Antibody Fv variants against the ribosomal processing cysteine protease Prp

Target, Prp from Bacillota: MITVKIERNKDNNIIAFWAQGHAEYAPYGEDIICAAISAILQTAVFGLQEYLELKPDVSTDDGWLNCRLQSKLACDQEVKAILETMLVGLKETAKAYSDYIKIEEV

Starting antibody Fv: VH: QVQLVQSGAEVKKPGASVKVSCKASGYTYKYQFINWMRQAPGQGLEWMGWIYVKDGTTTYADKFQGRVTFTLDTSISTAYMELSRLRSDDTAVYYCARPTAEDINKSALAIWGQGTLVTVSS VL: DVVMTQSPLSLPVTLGQPASISCRSSQSLRFSPDVSKLHWYLQKPGQSPQLLIYEASNRASGVPDRFSGSGSGTDFTLKISRVEAEDVGVYYCMQDLEAPYTFGQGTKLEIK

Folding the sequences together gives this model.
């Protein structure tokens, strides 16, 4: 089970996201699922970094991307669009692979 | 090279409103937050809120919610703070301040206006 | 709201001697493992505040190296290794992790 965590501020804007865990026991399915989640998360980070030229706090933990923004910056409409689009993509992927992916709000 | 220049001192009666301007010179950075503070005579600093330069989104400290309004005129690089229903305890020096332009994550307020004394007296 | 508490509130210091100012927050100011959102300002008589230290320990541009900051989480210290006459004024700590942003009460440093 891969768990994607989403943290929001008091204004209900996404300020942090990360993934943890492993897809359970399916060699071919596991590779595709990990690749899909990684691509969605990385695309959001690159949108912030390359398109908006922002500098989010980005690190890697157990091979998974971890990203955090200052709470005030989450008010930006372009930041909201990137991060909410990321969440839509994660949720649609989780529907397709419900046995392997869980999205949690922290 | 970046400076914040504020409007001059004002004397107001209780119940009136005041509008303080804060003009930026040098250059603009679209991810900037203009913060407003005040300092009553002989007292400490109090944060009033910020306005986001890019789109005018505001956050106000609860104490001022309903009485303060922040606005922008981006054509002249100027932020405004309007405080209504003035009381004698609103007598203070009002400051605008912002971070440096280069890194939003290093958000400490490095650039301050010279301050605007607002005196509220009956 | 995050309450910021400074100690002492009045600090008379002999010229050339060290000085130390404490700031404590009611909540952790840690944004990330290496970053606390705690800043120090000096307000010299008749002037606007000026940034001295940002993110607990980083000197702002142009600040002499006799100023240093330390601490993390909830307990922070500003030190002046050797006080000079130009250091007179009121020192404030400030947090910008969580709105409303809040200042300490101020520490008035004077040469005795």
């Amino acid at each position: 089970m891969i768990t994607v965590k989403i943290e929001r501020n008091k204004d209900n804007n996404i300020i942090a996201f990360w993934a943890q865990g492993h897809a359970e026991y399916a060699p071919y399915g596991e590779d595709i699922i990990c690749a899909a989640i990684s691509a969605i998360l990385q695309t959001a980070v690159f949108g912030l970094q390359e398109y908006l030229e922002l500098k989010p706090d980005v690190s890697t933990d157990d091979g998974w991307l971890n990203c955090r923004l200052q709470s005030k910056l989450a008010c930006d409409q372009e930041v909201k669009a990137i991060l909410e689009t990321m969440l839509v993509g994660l949720k649609e992927t989780a529907k397709a692979y419900s046995d392997y992916i869980k999205i949690e709000e922290v | 090279q970046v400076q914040l220049v504020q409007s001059g001192a004002e004397v107001k009666k209780p119940g009136a409103s005041v509008k303080v301007s804060c003009k930026a010179s040098g250059y603009t950075y679209k991810y900037q937050f203009i913060n407003w503070m005040r300092q009553a005579p002989g007292q400490g600093l109090e944060w009033m809120g910020w306005i986001y330069v890019k789109d005018g989104t505001t956050t106000y400290a609860d104490k001022f919610q309903g009485r303060v309004t922040f606005t922008l005129d981006t054509s002249i690089s100027t932020a405004y703070m309007e405080l209504s229903r003035l009381r004698s305890d609103d007598t203070a020096v009002y400051y605008c301040a912002r971070p440096t332009a280069e890194d939003i994550n290093k958000s400490a307020l490095a650039i301050w206006g010279q301050g605007t004394l607002v005196t509220v007296s009956s | 709201d995050v309450v910021m508490t400074q100690s002492p509130l009045s600090l008379p210091v002999t010229l050339g001697q060290p000085a130390s100012i404490s700031c404590r927050s009611s909540q952790s100011l840690r944004f990330s493992p290496d970053v606390s959102k705690l800043h120090w300002y000096l307000q010299k008589p008749g002037q606007s505040p000026q940034l001295l230290i940002y993110e607990a320990s980083n000197r702002a541009s142009g600040v002499p190296d006799r100023f240093s900051g330390s601490g993390s989480g909830t307990d922070f210290t500003l030190k002046i290794s050797r006080v000079e006459a130009e250091d007179v004024g009121v020192y404030y700590c400030m947090q910008d992790l969580e709105a409303p942003y809040t200042f300490g009460q101020g520490t008035k440093l004077e040469i005795k």

The site spans target Leu52 to Asp57 and Arg68 to Glu78. Heavy-chain CDR-H1 and CDR-H2 cover the helical residues Lys72, Leu73 and Cys75 and the acidic pair Asp76 and Glu78. CDR-H3 meets the target's loop residues Lys55 and Gln70, while light-chain CDR-L1 lies against its strand residues Asp57, Arg68 and Leu69. Numbering is sequential along each chain. All structures and binding effects described here are computed, not measured. Each trial modifies the best design so far, called the incumbent, and is compared with it.

Trial 1 changes heavy-chain Asp103 to Glu, and predicted binding is unchanged. The aspartate only grazes target Lys55, and the longer glutamate finds no lasting partner. The starting design remains the incumbent.

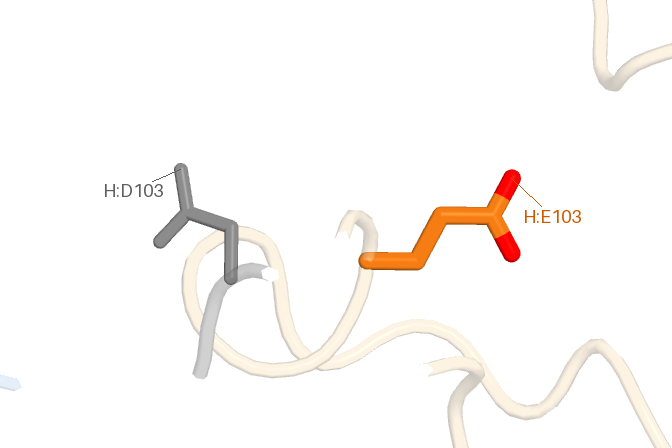
Heavy-chain Asp103 to Glu, with the old binder overlaid on the new pose; close-ups show old side chains in gray, new ones in orange and target residues, when near enough, in blue. Only one of the repeated predictions is pictured each time, with dashes for its possible hydrogen bonds; the text follows the consensus of the predictions, so the two can differ.

Trial 2 combines heavy-chain Tyr31 to Trp with heavy-chain Ser107 to Arg. Predicted binding is greatly reduced. In the incumbent, Tyr31 hydrogen-bonds to the backbone of target Leu52 and rests on Leu54, while heavy-chain Ser107 skims target Gln70 and Lys72. Either larger side chain might crowd the interface, but the variant cannot be placed reliably, and it is dropped.

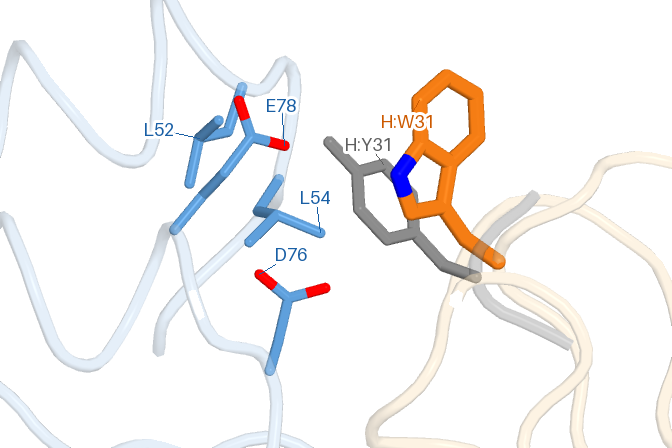
Heavy-chain Tyr31 to Trp, overlaid on the earlier pose beside target Leu52, Leu54, Asp76 and Glu78.

Trial 3, light-chain Phe31 to Leu with light-chain Ser32 to Arg, is expected to give a much weaker binder. The phenylalanine lies across target Asp57, Arg68, Leu69 and Gln70, and the serine hydrogen-bonds to Asp57. No dependable complex emerges, so losing the broad ring is only one possible cause. Neither substitution is kept.

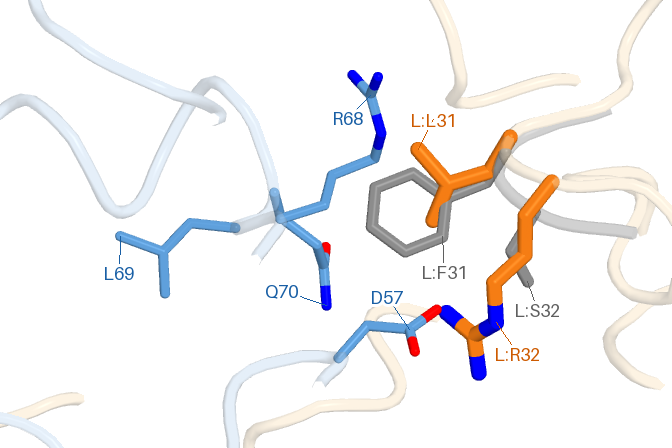
Light-chain Phe31 to Leu and Ser32 to Arg, overlaid on the earlier pose beside target Asp57, Arg68, Leu69 and Gln70.

In trial 4, heavy-chain Tyr29 to Phe and Ile104 to Phe together leave predicted binding about the same. Position 29 has no persistent contact in either form. At position 104, a backbone hydrogen bond to target Gln70 gives way to packing against Lys55, perhaps an even trade. The incumbent stands.

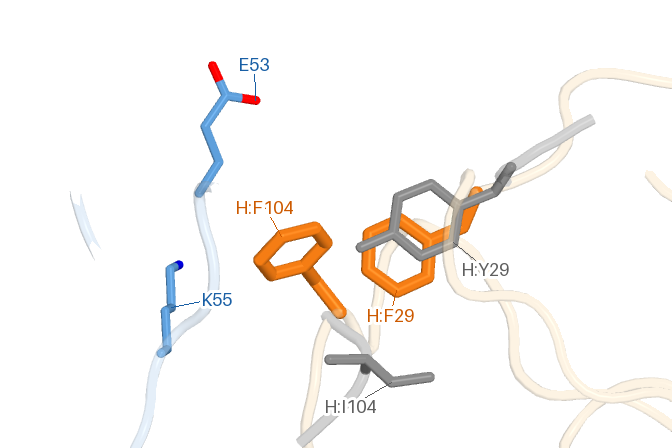
Heavy-chain Ile104 to Phe and Tyr29 to Phe, with target Glu53 and Lys55.

Trial 5 pairs heavy-chain Tyr52 to Thr with light-chain Phe31 to Met and is predicted to be very harmful. The tyrosine covers target Cys75 and Asp76 and hydrogen-bonds to the latter, which a short threonine probably cannot reach. Methionine lacks the flat face that phenylalanine presents to the target strands. With the variant's position uncertain, neither substitution can be singled out, and both are discarded.

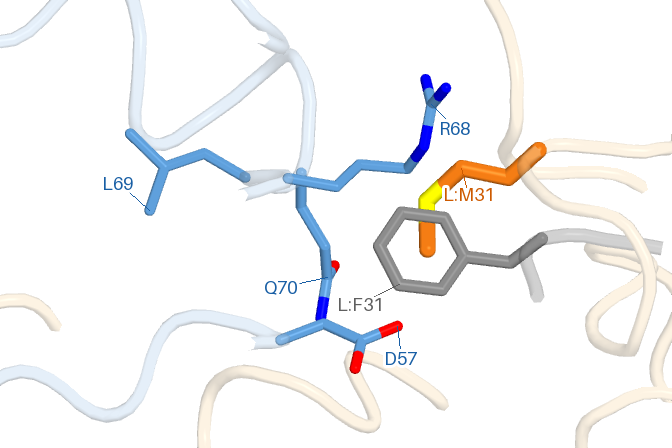
Light-chain Phe31 to Met, with target Asp57, Arg68, Leu69 and Gln70.

Trial 6, light-chain Ser32 to Lys, is predicted to be harmless but brings no gain. The hydrogen bond to target Asp57 becomes a salt bridge with packing, and heavy-chain Ile104 settles against target Lys55. The cost of shedding water may offset the charge pairing. Serine stays.

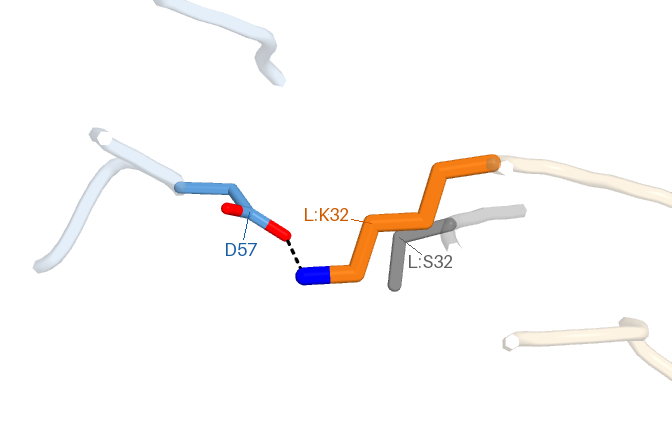
Light-chain Ser32 to Lys, with target Asp57.

Trial 7 changes light-chain Tyr101 to His, which is predicted to diminish binding. A marginal contact with target Lys72 disappears. Although the heavy-chain Glu102 backbone gains a hydrogen bond to target Lys55, heavy-chain Phe33, Tyr52 and Thr57 all lose their packing against target Cys75. The tyrosine, which is retained, may help orient the Fv over that helix.

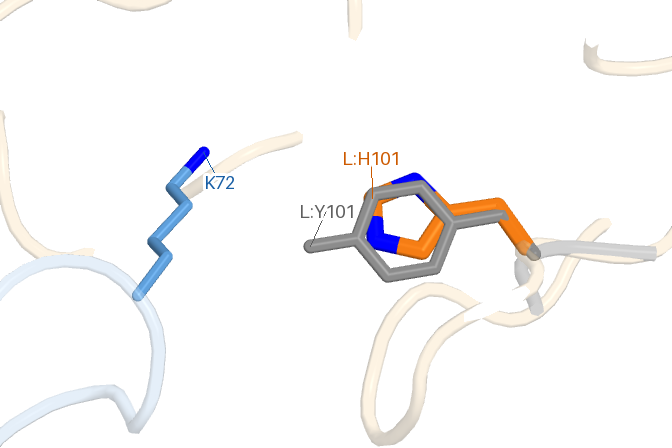
Light-chain Tyr101 to His, with target Lys72.

With heavy-chain Asn105 to Ser in trial 8, predicted binding is essentially unchanged. The hydrogen bond to the target Lys55 backbone is lost, and heavy-chain Thr57 leaves target Cys75. The serine's backbone still bonds to target Gln70, which may explain the tolerance. The substitution is not adopted.

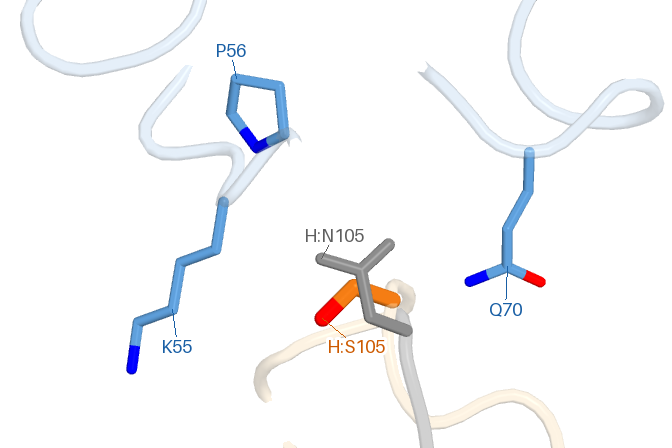
Heavy-chain Asn105 to Ser, with target Lys55, Pro56 and Gln70.

Trial 9 introduces heavy-chain Phe33 to Tyr and Glu102 to Tyr, and predicted binding is sharply reduced. The phenylalanine sits on target Lys72, Leu73 and Cys75, whereas the glutamate merely brushes Lys55. A buried hydroxyl or added bulk in CDR-H3 could be responsible, but there is no trustworthy structure to decide. The pair is rejected.

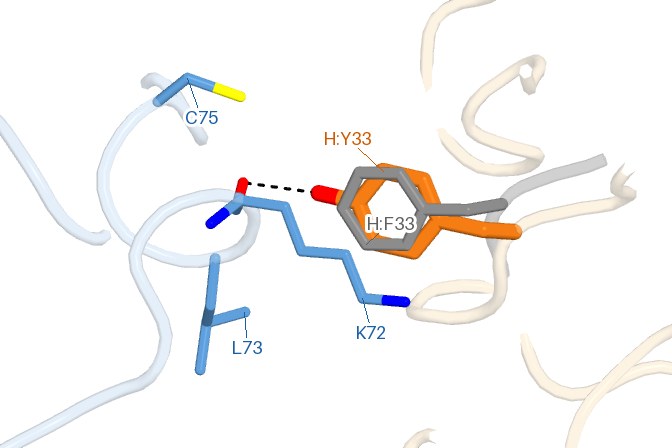
Heavy-chain Phe33 to Tyr, with target Lys72, Leu73 and Cys75.

Trial 10, heavy-chain Tyr31 to Phe, is predicted to be neutral. Without its hydroxyl, the ring forfeits the hydrogen bond to target Leu52 but nestles among Leu52, Leu54, Leu73 and Asp76. Elsewhere in the heavy chain, Tyr29 bonds to the target Glu53 backbone, Lys30 pairs with target Glu78, and Asp103 meets target Lys55. These gains may be cancelled as heavy-chain Phe33, Tyr52 and Thr57 withdraw from target Cys75. Tyrosine stays.

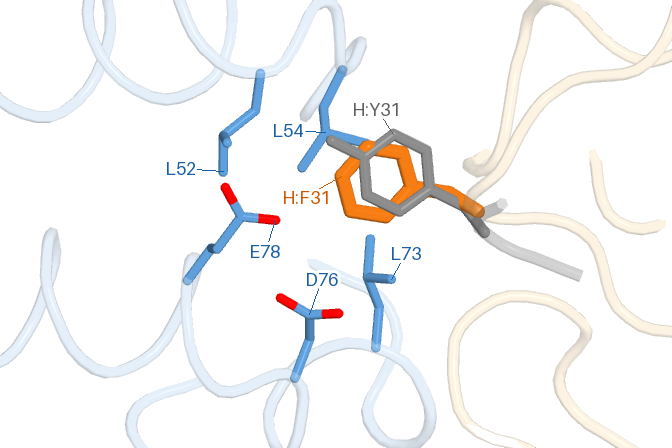
Heavy-chain Tyr31 to Phe, with target Leu52, Leu54, Leu73, Asp76 and Glu78.

Trial 11 changes light-chain Lys37 to Phe, and predicted binding is improved. The lysine hardly reaches target Gln70, while phenylalanine packs against it. A flat, uncharged ring plausibly suits the glutamine better than a flexible cation does. This variant becomes the incumbent.

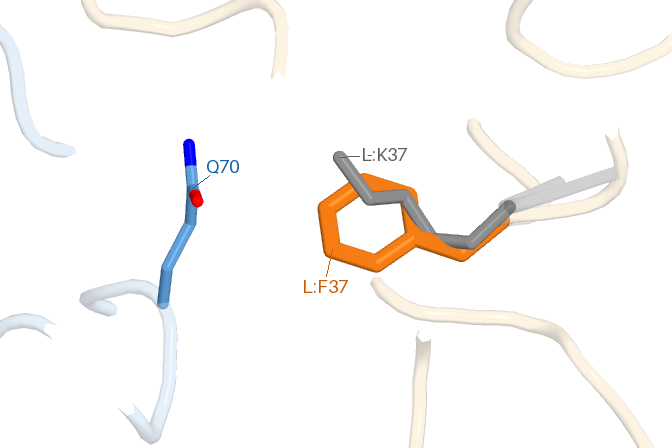
Light-chain Lys37 to Phe, with target Gln70.

Trial 12, heavy-chain Tyr52 to Ile with heavy-chain Ser107 to Thr, is expected to yield a weaker binder. Isoleucine keeps none of the tyrosine's hold on target Cys75 and Asp76, and heavy-chain Asp55 comes near the like-charged target Asp76. Heavy-chain Tyr31 and Phe33 also release target Leu52 and Cys75, respectively. New packing, of the threonine on target Gln70 and heavy-chain Ile104 on target Leu73, apparently fails to compensate. Neither substitution is kept.

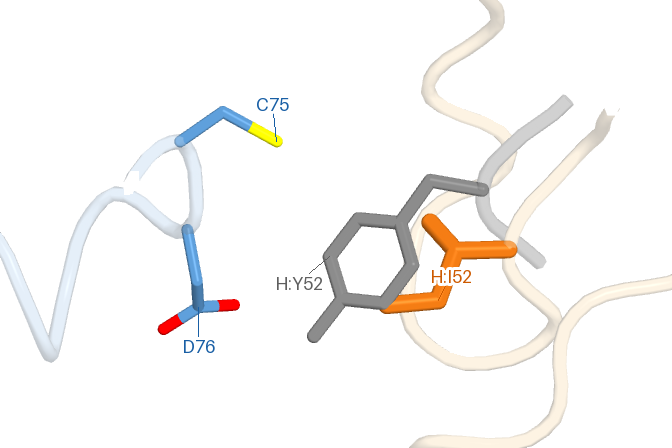
Heavy-chain Tyr52 to Ile, with target Cys75 and Asp76.

In trial 13, light-chain Ala99 to Ser leaves predicted binding unchanged. Both small side chains make only glancing contact with target Lys10, and the incumbent stands.

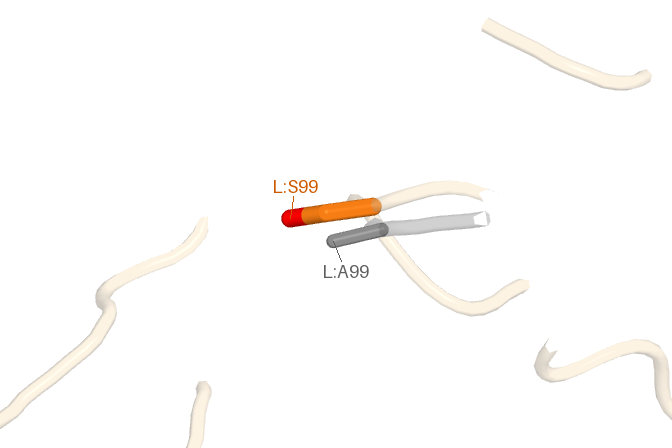
Light-chain Ala99 to Ser, with no target residue near enough to draw.

Trial 14, heavy-chain Phe33 to Pro, is predicted to diminish binding severely and is discarded. No reliable binding mode is found. Proline removes the ring that covers target Lys72, Leu73 and Cys75 and may also distort CDR-H1.

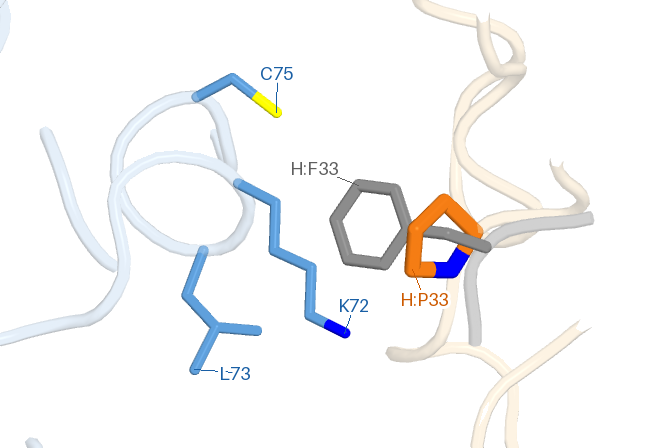
Heavy-chain Phe33 to Pro, with target Lys72, Leu73 and Cys75.

Trial 15, heavy-chain Ala101 to Gly, is predicted to be helpful and is carried forward. Neither residue steadily touches the target, so direct contacts do not explain the result. Heavy-chain Ile104 gains packing against target Leu73, suggesting that glycine lets CDR-H3 settle differently.

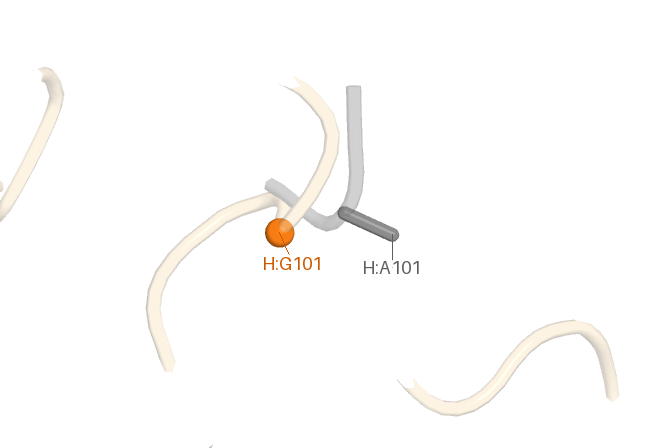
Heavy-chain Ala101 to Gly, with no target residue near enough to draw.

Trial 16 combines heavy-chain Ile104 to Pro with light-chain Ala99 to Ser and is predicted to boost binding. Proline preserves the backbone hydrogen bond to target Gln70 and the packing against Lys55, exchanging Leu73 for Leu54. Light-chain Ser32 now presses against target Asp57. Light-chain Ser99 remains peripheral to target Lys10, which loses a salt bridge with light-chain Glu98. Since the serine alone is neutral on an earlier incumbent, proline is the likelier contributor, perhaps by stiffening the loop. Both enter the incumbent.

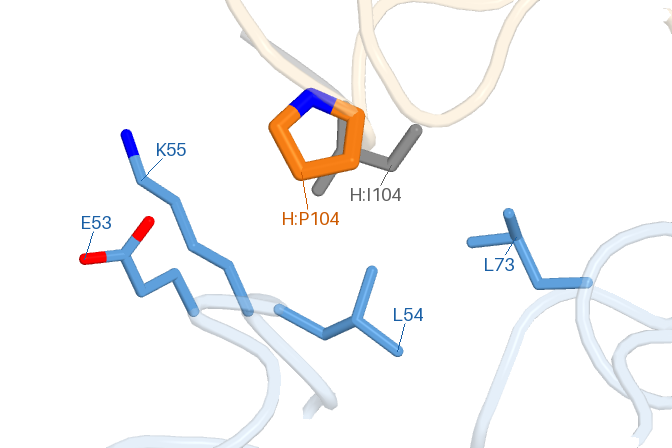
Heavy-chain Ile104 to Pro, with target Glu53, Leu54, Lys55 and Leu73.

Trial 17 changes heavy-chain Gln32 to Asp, with no appreciable change in predicted binding. Neither side chain engages the target, and light-chain Ser32 loses its packing against target Asp57. Glutamine is retained.

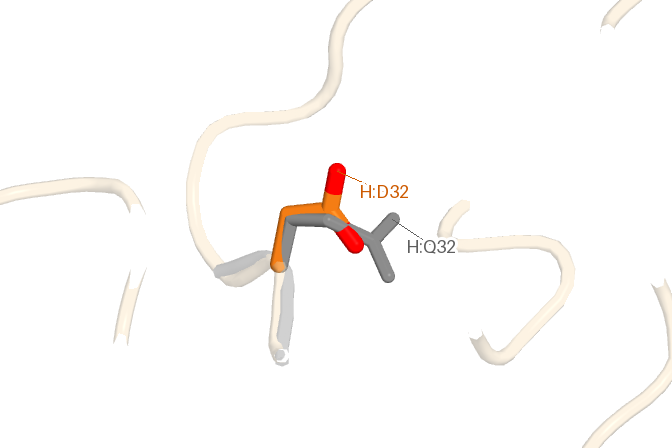
Heavy-chain Gln32 to Asp, with no target residue near enough to draw.

The best design of the series comes from trial 16 and carries heavy-chain Gly101 and Pro104 with light-chain Phe37 and Ser99. It is expected to be a much stronger binder than the starting Fv, and its interface is modelled with confidence.

Final design: VH: QVQLVQSGAEVKKPGASVKVSCKASGYTYKYQFINWMRQAPGQGLEWMGWIYVKDGTTTYADKFQGRVTFTLDTSISTAYMELSRLRSDDTAVYYCARPTGEDPNKSALAIWGQGTLVTVSS VL: DVVMTQSPLSLPVTLGQPASISCRSSQSLRFSPDVSFLHWYLQKPGQSPQLLIYEASNRASGVPDRFSGSGSGTDFTLKISRVEAEDVGVYYCMQDLESPYTFGQGTKLEIK

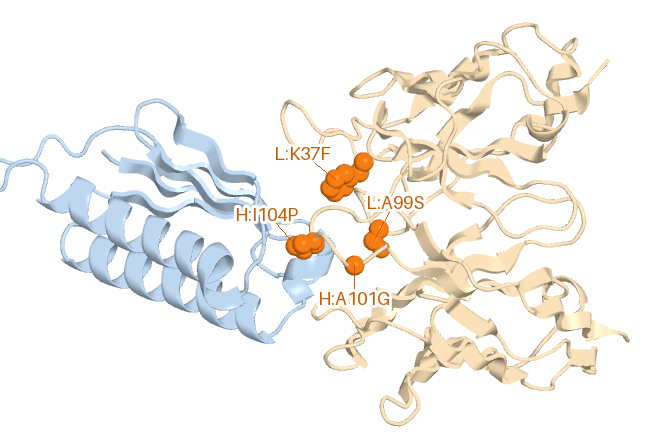
The whole final complex, with the target pale blue, the binder pale orange and side chains that differ from the start as orange spheres.

Against Prp, the predictions favor a largely aromatic interface. Heavy-chain Phe33, Trp50 and Tyr52 cover the target patch of Lys72, Leu73 and Cys75, and heavy-chain position 31 accepts Tyr or Phe beside target Leu52 and Leu54. Light-chain Phe31 spans the target strands, and light-chain Phe37 adds a ring against target Gln70. At the edges, heavy-chain Lys54 pairs with target Asp76 and Glu78, and heavy-chain Asp103 with target Lys55. Heavy-chain Trp50 and Lys54 are never varied, so their roles rest on contacts alone.

In heavy-chain CDR-H3, the predictions favor Gly101 and probably Pro104, with the backbone at 104 and 105 hydrogen-bonding to target Gln70. They disfavor proline at heavy-chain 33 and histidine at light-chain 101. Paired substitutions also caution against removing the rings at heavy-chain 52 and light-chain 31, or enlarging heavy-chain 31 and 107 together. An added salt bridge, as at light-chain 32, need not improve predicted binding.